A tryptophan set among acidic residues, in a loop beside a patch of hydrophobic strand residues, marked the site on our target, an SH3 domain-containing protein from Roseibium. The binder was a nanobody of 117 residues. Every structure and binding outcome here came from computation, and none was measured.

The target sequence was: MIWSFSKRFGVGIGMAAIAALPLHAQLLTVPVMEHATEDWDTCGQGQVYGLKSDGDGFLAVRTGPGSQFDKIDEVYNNDKVFLFDQHGDWFGVLYGVQEIDCGPINGSKPAVRPGAKAGWVHRDWVRVIAG

The starting nanobody was: DVQLVESGGGVVQPGGSLRLSCVASGYDLSLLDMGWYRQAPGKEREKVAHIKSDGSTTYADSAKGRFTISRDESKNTVYLQMNSLRPEDTAAYYCRAFNSLRGESYWGQGTLVTVSS

Modelled complex:
């Protein structure tokens, strides 16, 4: 952030320890975006499925849309995820909550919702469910 | 890349019926919101009916009670059943798909409906 130091314009962003601890999603390499939608909803609902008992038993949640991005969390069969974004075969999701506001927005921005985590999961292990 | 092909248009007498079809390809229909729009000569394109990926539907006031939107995911097809047609329903009808996960809208080429006495 070059804005804060060599010019009198900089704003130092102090990181309050309390605010940093619960915000897992702020560590994403590629943000999960919600897109401007006119009168359509900004997200869909998905469910993790098809994880085999003879595998690892989880679906990795990653910091970006690819297996080359760091794993930051795990989700399991029957876990609910909310679909906001897609890059190739990866869904950008919010998760860790039972309900989410999918109302339309003006202009695309990072998807942030109270209590929800964000990350990227491979689409092969997520089925779209009717709300 | 989503592609949409409309069919089922034609010439019909007032009070008649037509069923429009829109076949989608290049994407999973279960992930798309779909709709029908129409444009009469000299007028702006207007919504006729929407069906969301969750199956919920909405209609323009001019369509309520006469038109029904539905989908068949096994055929990747969205339908518009148009009953009790009137001369003012004469227009080019367009299928639209919207992918909220990419913020992208797609349009078909249109199919012409003419209601003439």
């Amino acid at each position: 952030m070059i804005w804060s130091f060599s010019k009198r314009f900089g704003v130092g962003i102090g990181m309050a320890a309390i605010a940093a601890l619960p915000l897992h999603a702020q560590l994403l390499t590629v943000p999960v975006m919600e897109h401007a939608t006119e009168d359509w909803d900004t997200c869909g609902q998905g469910q993790v499925y098809g994880l085999k008992s003879d595998g690892d038993g989880f679906l990795a949640v990653r910091t970006g849309p690819g297996s080359q991005f760091d794993k930051i969390d795990e989700v399991y069969n029957n876990d609910k995820v909310f679909l906001f974004d897609q890059h190739g075969d990866w869904f950008g999701v919010l998760y860790g909550v039972q309900e989410i506001d999918c109302g339309p927005i003006n202009g695309s921005k990072p998807a942030v919702r109270p209590g929800a985590k964000a990350g990227w999961v491979h689409r092969d292990w997520v089925r779209v469910i009717a709300g | 890349d989503v592609q949409l092909v409309e069919s089922g248009g034609g010439v019909v007498q007032p009070g008649g019926s037509l069923r429009l079809s829109c076949v989608a390809s290049g994407y999973d229909l279960s992930l798309l919101d779909m709709g029908w729009y129409r444009q009469a000569p000299g007028k702006e394109r207007e919504k006729v009916a929407h069906i969301k990926s969750d199956g919920s539907t909405t209609y323009a006031d001019s369509a309520k009670g006469r038109f029904t939107i539905s989908r068949d995911e096994s055929k990747n097809t969205v339908y518009l059943q148009m009953n009790s047609l009137r001369p003012e329903d004469t227009a080019a009808y367009y299928c639209r798909a919207f992918n909220s996960l990419r913020g992208e809208s797609y349009w078909g080429q249109g199919t012409l409906v003419t209601v003439s006495s």

Numbering ran sequentially along each chain, not by an antibody scheme. At the outset, the binder's Asp33, His50 and Phe98 gathered around that tryptophan, the target's Trp40. The binder's Lys52 and Arg96 formed salt bridges with the target's Asp41 and Glu38, while its Leu31 and Leu101 lay against the strands. Each design made one substitution in the best design so far and was compared with it.

We began in CDR3 with p.Gly103Leu, where the glycine only grazed the target's His35. The result was a large predicted loss. The complex could no longer be modelled with confidence, so contacts offered no explanation, though the loop may have needed glycine's flexibility or small size.

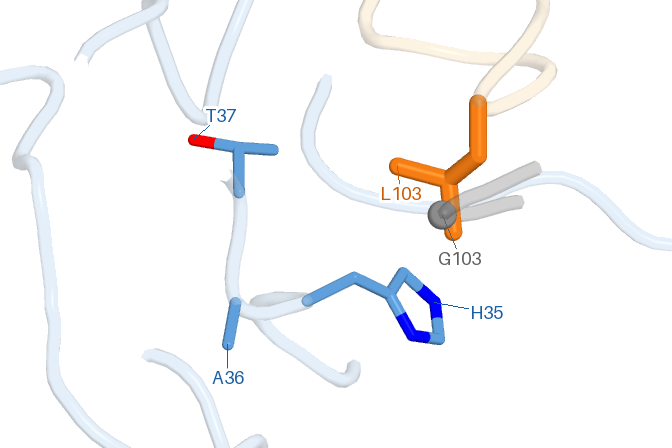
The site of p.Gly103Leu near the target's His35, Ala36 and Thr37, with the old side chain gray, the new one orange and target residues blue. Dashes in these pictures mark polar contacts in a single prediction; the text follows the consensus of the predictions, so the two can differ.

Next door, p.Arg102Asp replaced an arginine that brushed the target's His35 and Gln86. This was predicted to diminish binding. Again no reliable pose emerged, but an added negative charge plausibly suited such an acidic site poorly.

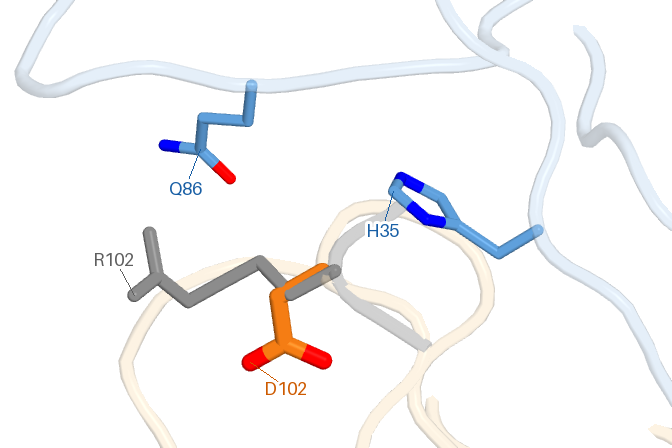
The substitution p.Arg102Asp with the target's His35 and Gln86.

Also in CDR3, p.Ser100Lys changed a serine in faint contact with the target's His35, Asp41, Thr42 and Phe84. It was predicted to boost binding, and became the best design so far. The lysine lay along the target's Thr42 and Cys43, and its backbone took over a hydrogen bond to His35 from the binder's Leu101. The binder's His50 also gained hydrogen bonds to the target's Asp39 and Trp40. Greater reach and a positive charge near the acidic loop probably both contributed.

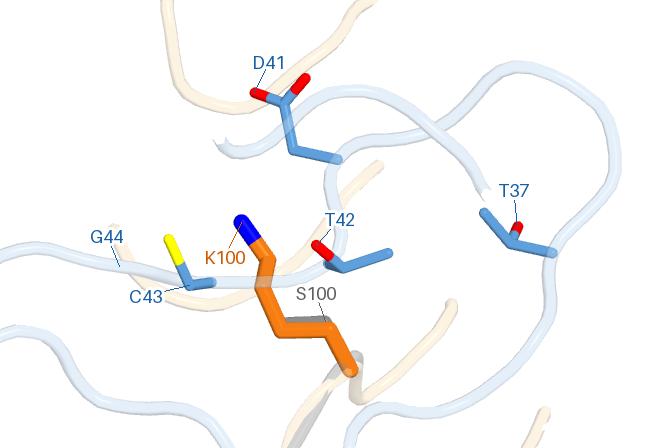
The substitution p.Ser100Lys beside the target's Asp41, Thr42 and Cys43.

In CDR1, p.Leu31Pro altered a leucine resting on the target's Val128. This design was expected to hurt binding. Proline kept that contact, but the binder's Tyr27, Lys47 and His50 lost polar links to the target's Gln86, Asp39 and Trp40, respectively. Its rigid ring may have reshaped the loop and shifted the binder.

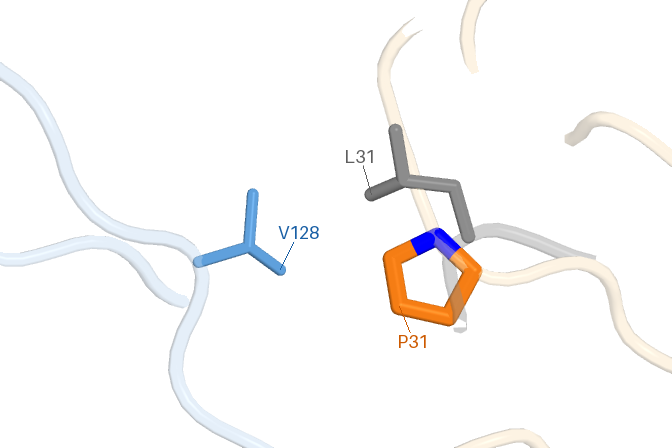
The substitution p.Leu31Pro and the target's Val128, with the old binder overlaid on the new pose.

In CDR2 came p.Ser53Asn, at a serine then lacking any consistent target contact. Predicted binding stayed about level, and the serine remained. Asparagine merely skimmed the target's Val128 and Gly131, apparently adding little.

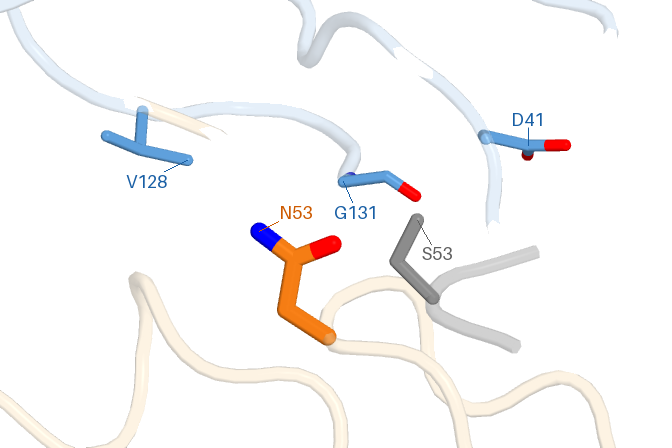
The substitution p.Ser53Asn with the target's Asp41, Val128 and Gly131.

With p.Asp54Gln, the binder gave up a negative charge close to the target's Asp41. Binding was predicted to be much the same, so this was not kept. Glutamine made only glancing contact with the target's Gly44, Gln45 and Gly131. Perhaps the repulsion had been weak, or its relief was offset as the binder's Lys100 left the target's Thr42.

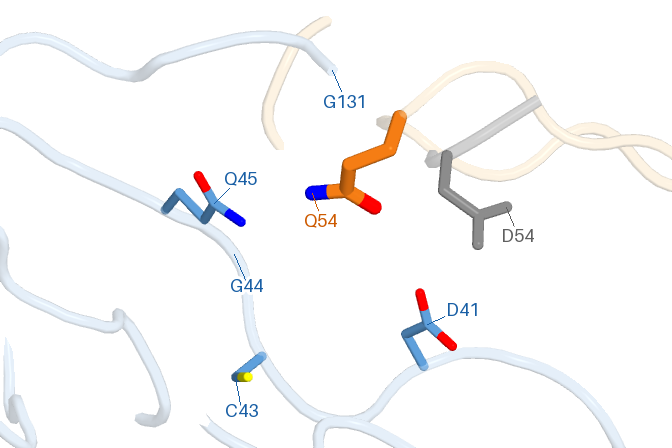
The substitution p.Asp54Gln near the target's Asp41, Gly44, Gln45 and Gly131.

Back in CDR3, p.Leu101Gly removed a side chain nestled against the target's Leu83, Phe84, Asp85, Gln86 and Phe91. A predicted loss followed. The backbone hydrogen bond to Gln86 survived, but the packing vanished. CDR1 rearranged its contacts, with the binder's Leu31 trading the target's Val128 for Phe91, which apparently could not make up for the missing hydrophobic bulk.

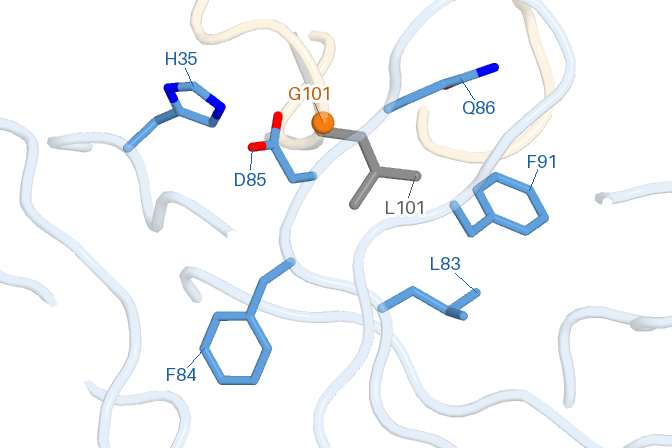
The substitution p.Leu101Gly beside the target's Leu83, Phe84, Gln86 and Phe91.

The substitution p.His50Arg changed a CDR2 histidine that leaned on the target's Trp40 and hydrogen-bonded to both it and Asp39. There was no clear predicted gain or loss. Arginine kept the tryptophan contact and formed salt bridges with the target's Glu38 and Asp39, perhaps only exchanging one set of polar interactions for another.

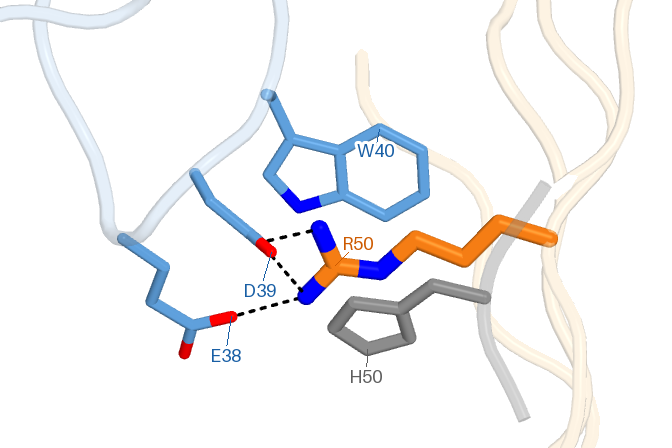
The substitution p.His50Arg with the target's Glu38, Asp39 and Trp40.

Starting from that same histidine and its contacts, p.His50Ile introduced a nonpolar side chain. It too left predicted binding about unchanged, and histidine stayed. Isoleucine made no hydrogen bonds but still touched the target's Trp40. All three side chains shared that packing, suggesting it mattered more here than polarity.

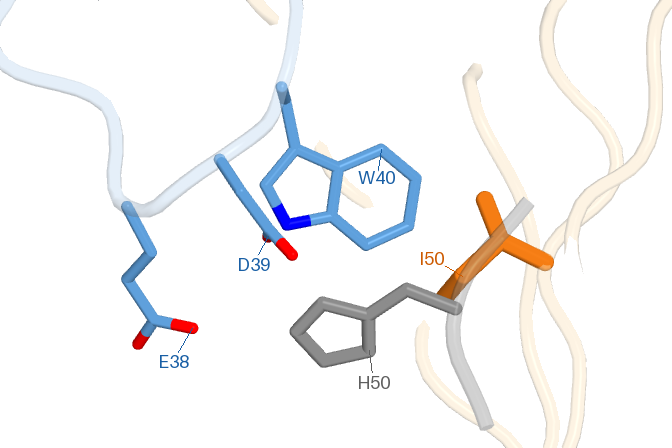
The substitution p.His50Ile with the target's Glu38, Asp39 and Trp40.

In CDR1, p.Tyr27Ile replaced a tyrosine hydrogen-bonded to the target's Gln86. The design was expected neither to help nor to hurt appreciably, and was set aside. Isoleucine found no lasting contact, and the binder's Lys47 and His50 lost polar links to the acidic loop, so these bonds seemed dispensable.

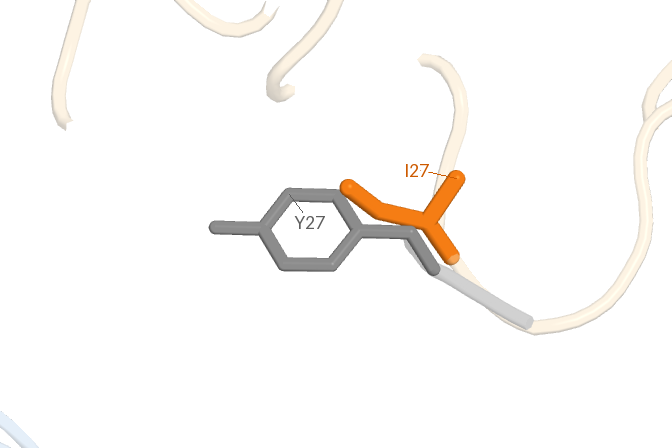
The substitution p.Tyr27Ile, with the old binder overlaid on the new pose and no target residue near enough to draw.

Further along CDR1, p.Asp33Asn changed an aspartate lying against the target's Trp40. This brought a predicted gain and became the best design so far, with Lys100 retained. Asparagine kept the packing and hydrogen-bonded to the backbone of the target's Asp41, whose salt bridge passed from the binder's Lys52 to Lys100. The amide probably suited the acidic loop because it offered a hydrogen bond donor, without the charge, in nearly the same shape.

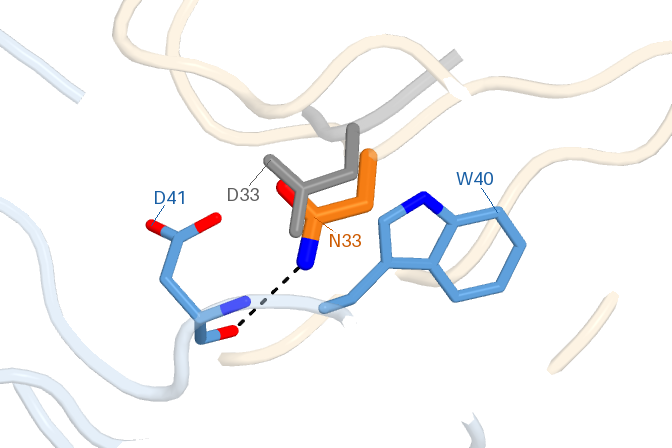
The substitution p.Asp33Asn beside the target's Trp40 and Asp41.

By now the binder's Ser53 hydrogen-bonded to the target's Asp41 and to the backbone of Gly131, which it also packed against. Here p.Ser53Ile was predicted to diminish binding sharply. Isoleucine stayed against Gly131 but lost both bonds, probably leaving a greasy group where a polar one fitted.

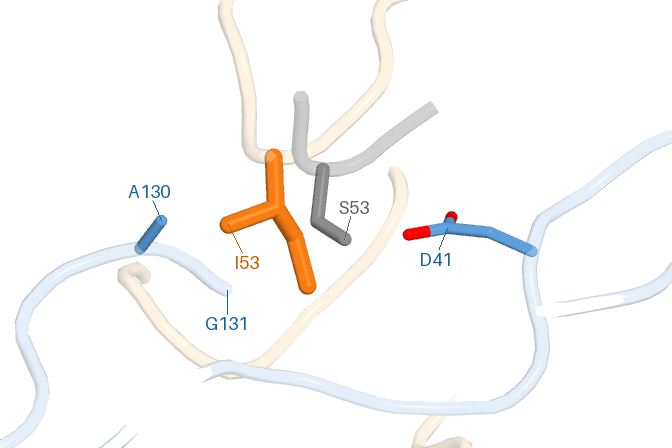
The substitution p.Ser53Ile with the target's Asp41, Ala130 and Gly131.

With p.Gly35Arg, a long side chain replaced a CDR1 glycine that just reached the target's Trp40. It was expected to hurt binding badly. Arginine touched Trp40 and made salt bridges to the target's Glu38 and Asp39, but the binder's His50 lost its hold on both acids, and its Lys52 left the tryptophan. Crowding likely outweighed the attractive charge.

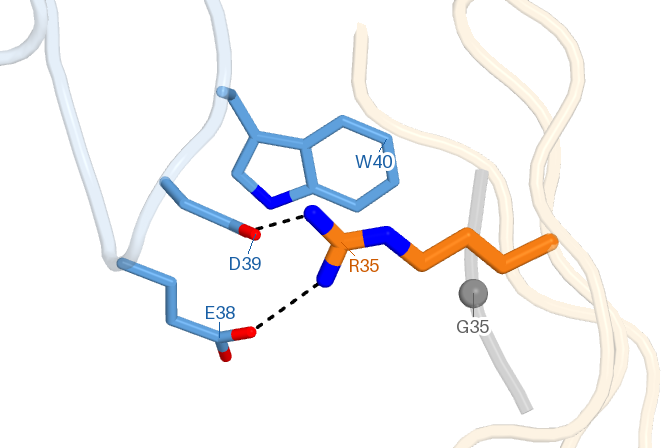
The substitution p.Gly35Arg with the target's Glu38, Asp39 and Trp40.

The substitution p.Ser53Leu returned to the serine bonded to the target's Asp41 and Gly131. The predicted loss was large. Leucine, like isoleucine, kept only the packing against Gly131, which pointed to lost polarity or added bulk more than to a particular branching pattern. Polar asparagine had been tolerated, though before this serine had formed its bonds.

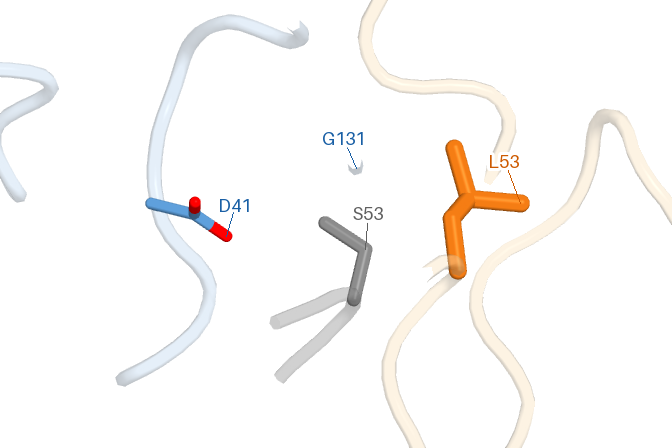
The substitution p.Ser53Leu with the target's Asp41 and Gly131.

In CDR1, p.Ser30Leu enlarged a serine in light contact with the target's Val128 and Gly131. This was expected to help, and it joined Lys100 and Asn33 in the best design so far. Leucine settled onto Val128, and the binder's Leu31 gained contact with the target's Leu83. Fuller coverage of the hydrophobic patch likely outweighed the loss of the bond from the binder's Ser53 to the target's Gly131.

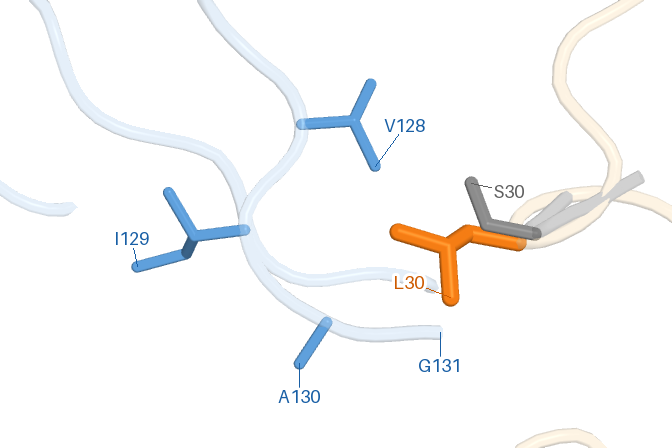
The substitution p.Ser30Leu beside the target's Val128, Ile129, Ala130 and Gly131.

On this new background came p.Ser53Ile again, with the serine now touching the target's Gly131 and bonding to Asp41 through both backbone and side chain. Once more it was predicted to diminish binding greatly. Only the Gly131 contact remained, and new contacts elsewhere did not compensate. Each hydrophobic replacement had broken this position's link to Asp41, making that a likely cause.

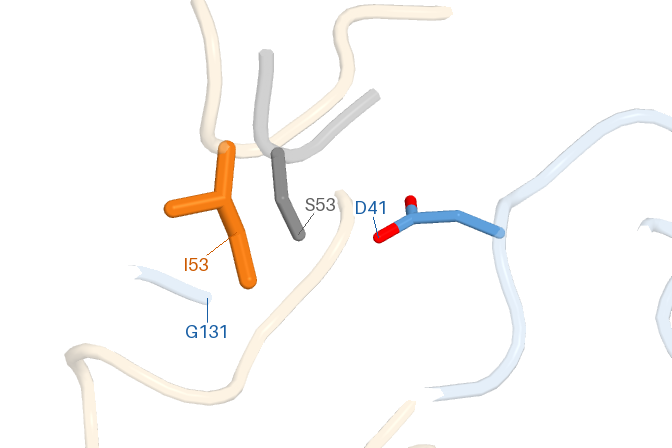
The substitution p.Ser53Ile in the Leu30 background, with the target's Asp41 and Gly131.

The best design overall combined p.Ser30Leu, p.Asp33Asn and p.Ser100Lys. It showed a large predicted gain over the start, with a confidently modelled interface.

Its sequence was: DVQLVESGGGVVQPGGSLRLSCVASGYDLLLLNMGWYRQAPGKEREKVAHIKSDGSTTYADSAKGRFTISRDESKNTVYLQMNSLRPEDTAAYYCRAFNKLRGESYWGQGTLVTVSS

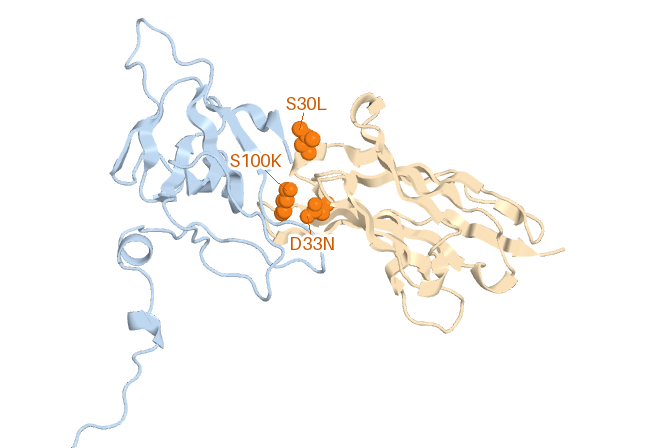
The whole final complex, with the target pale blue, the binder pale orange and the side chains that differ from the start as orange spheres.

So what did this target want? On its strands, the predictions favored hydrophobic side chains: the binder's Leu101 against the target's Leu83, Phe84 and Phe91, and its Leu30 and Leu31 against Val128. Around the target's Trp40 they favored close packing, supplied by the binder's Asn33, His50, Lys52, Arg96 and Phe98, with position 50 accepting quite different chemistries. Near the target's Asp41 they favored hydrogen bond donors and a well-placed positive charge, namely the binder's Asn33, Ser53 and Lys100.

In the binder, the predictions argued against acids at 33 and 102, bulky hydrophobic residues at 53, proline at 31, glycine at 101, and large replacements for the glycines at 35 and 103. Extra salt bridges alone brought no predicted gain. The favored binder covered the hydrophobic patch and complemented the acidic loop without crowding its tryptophan.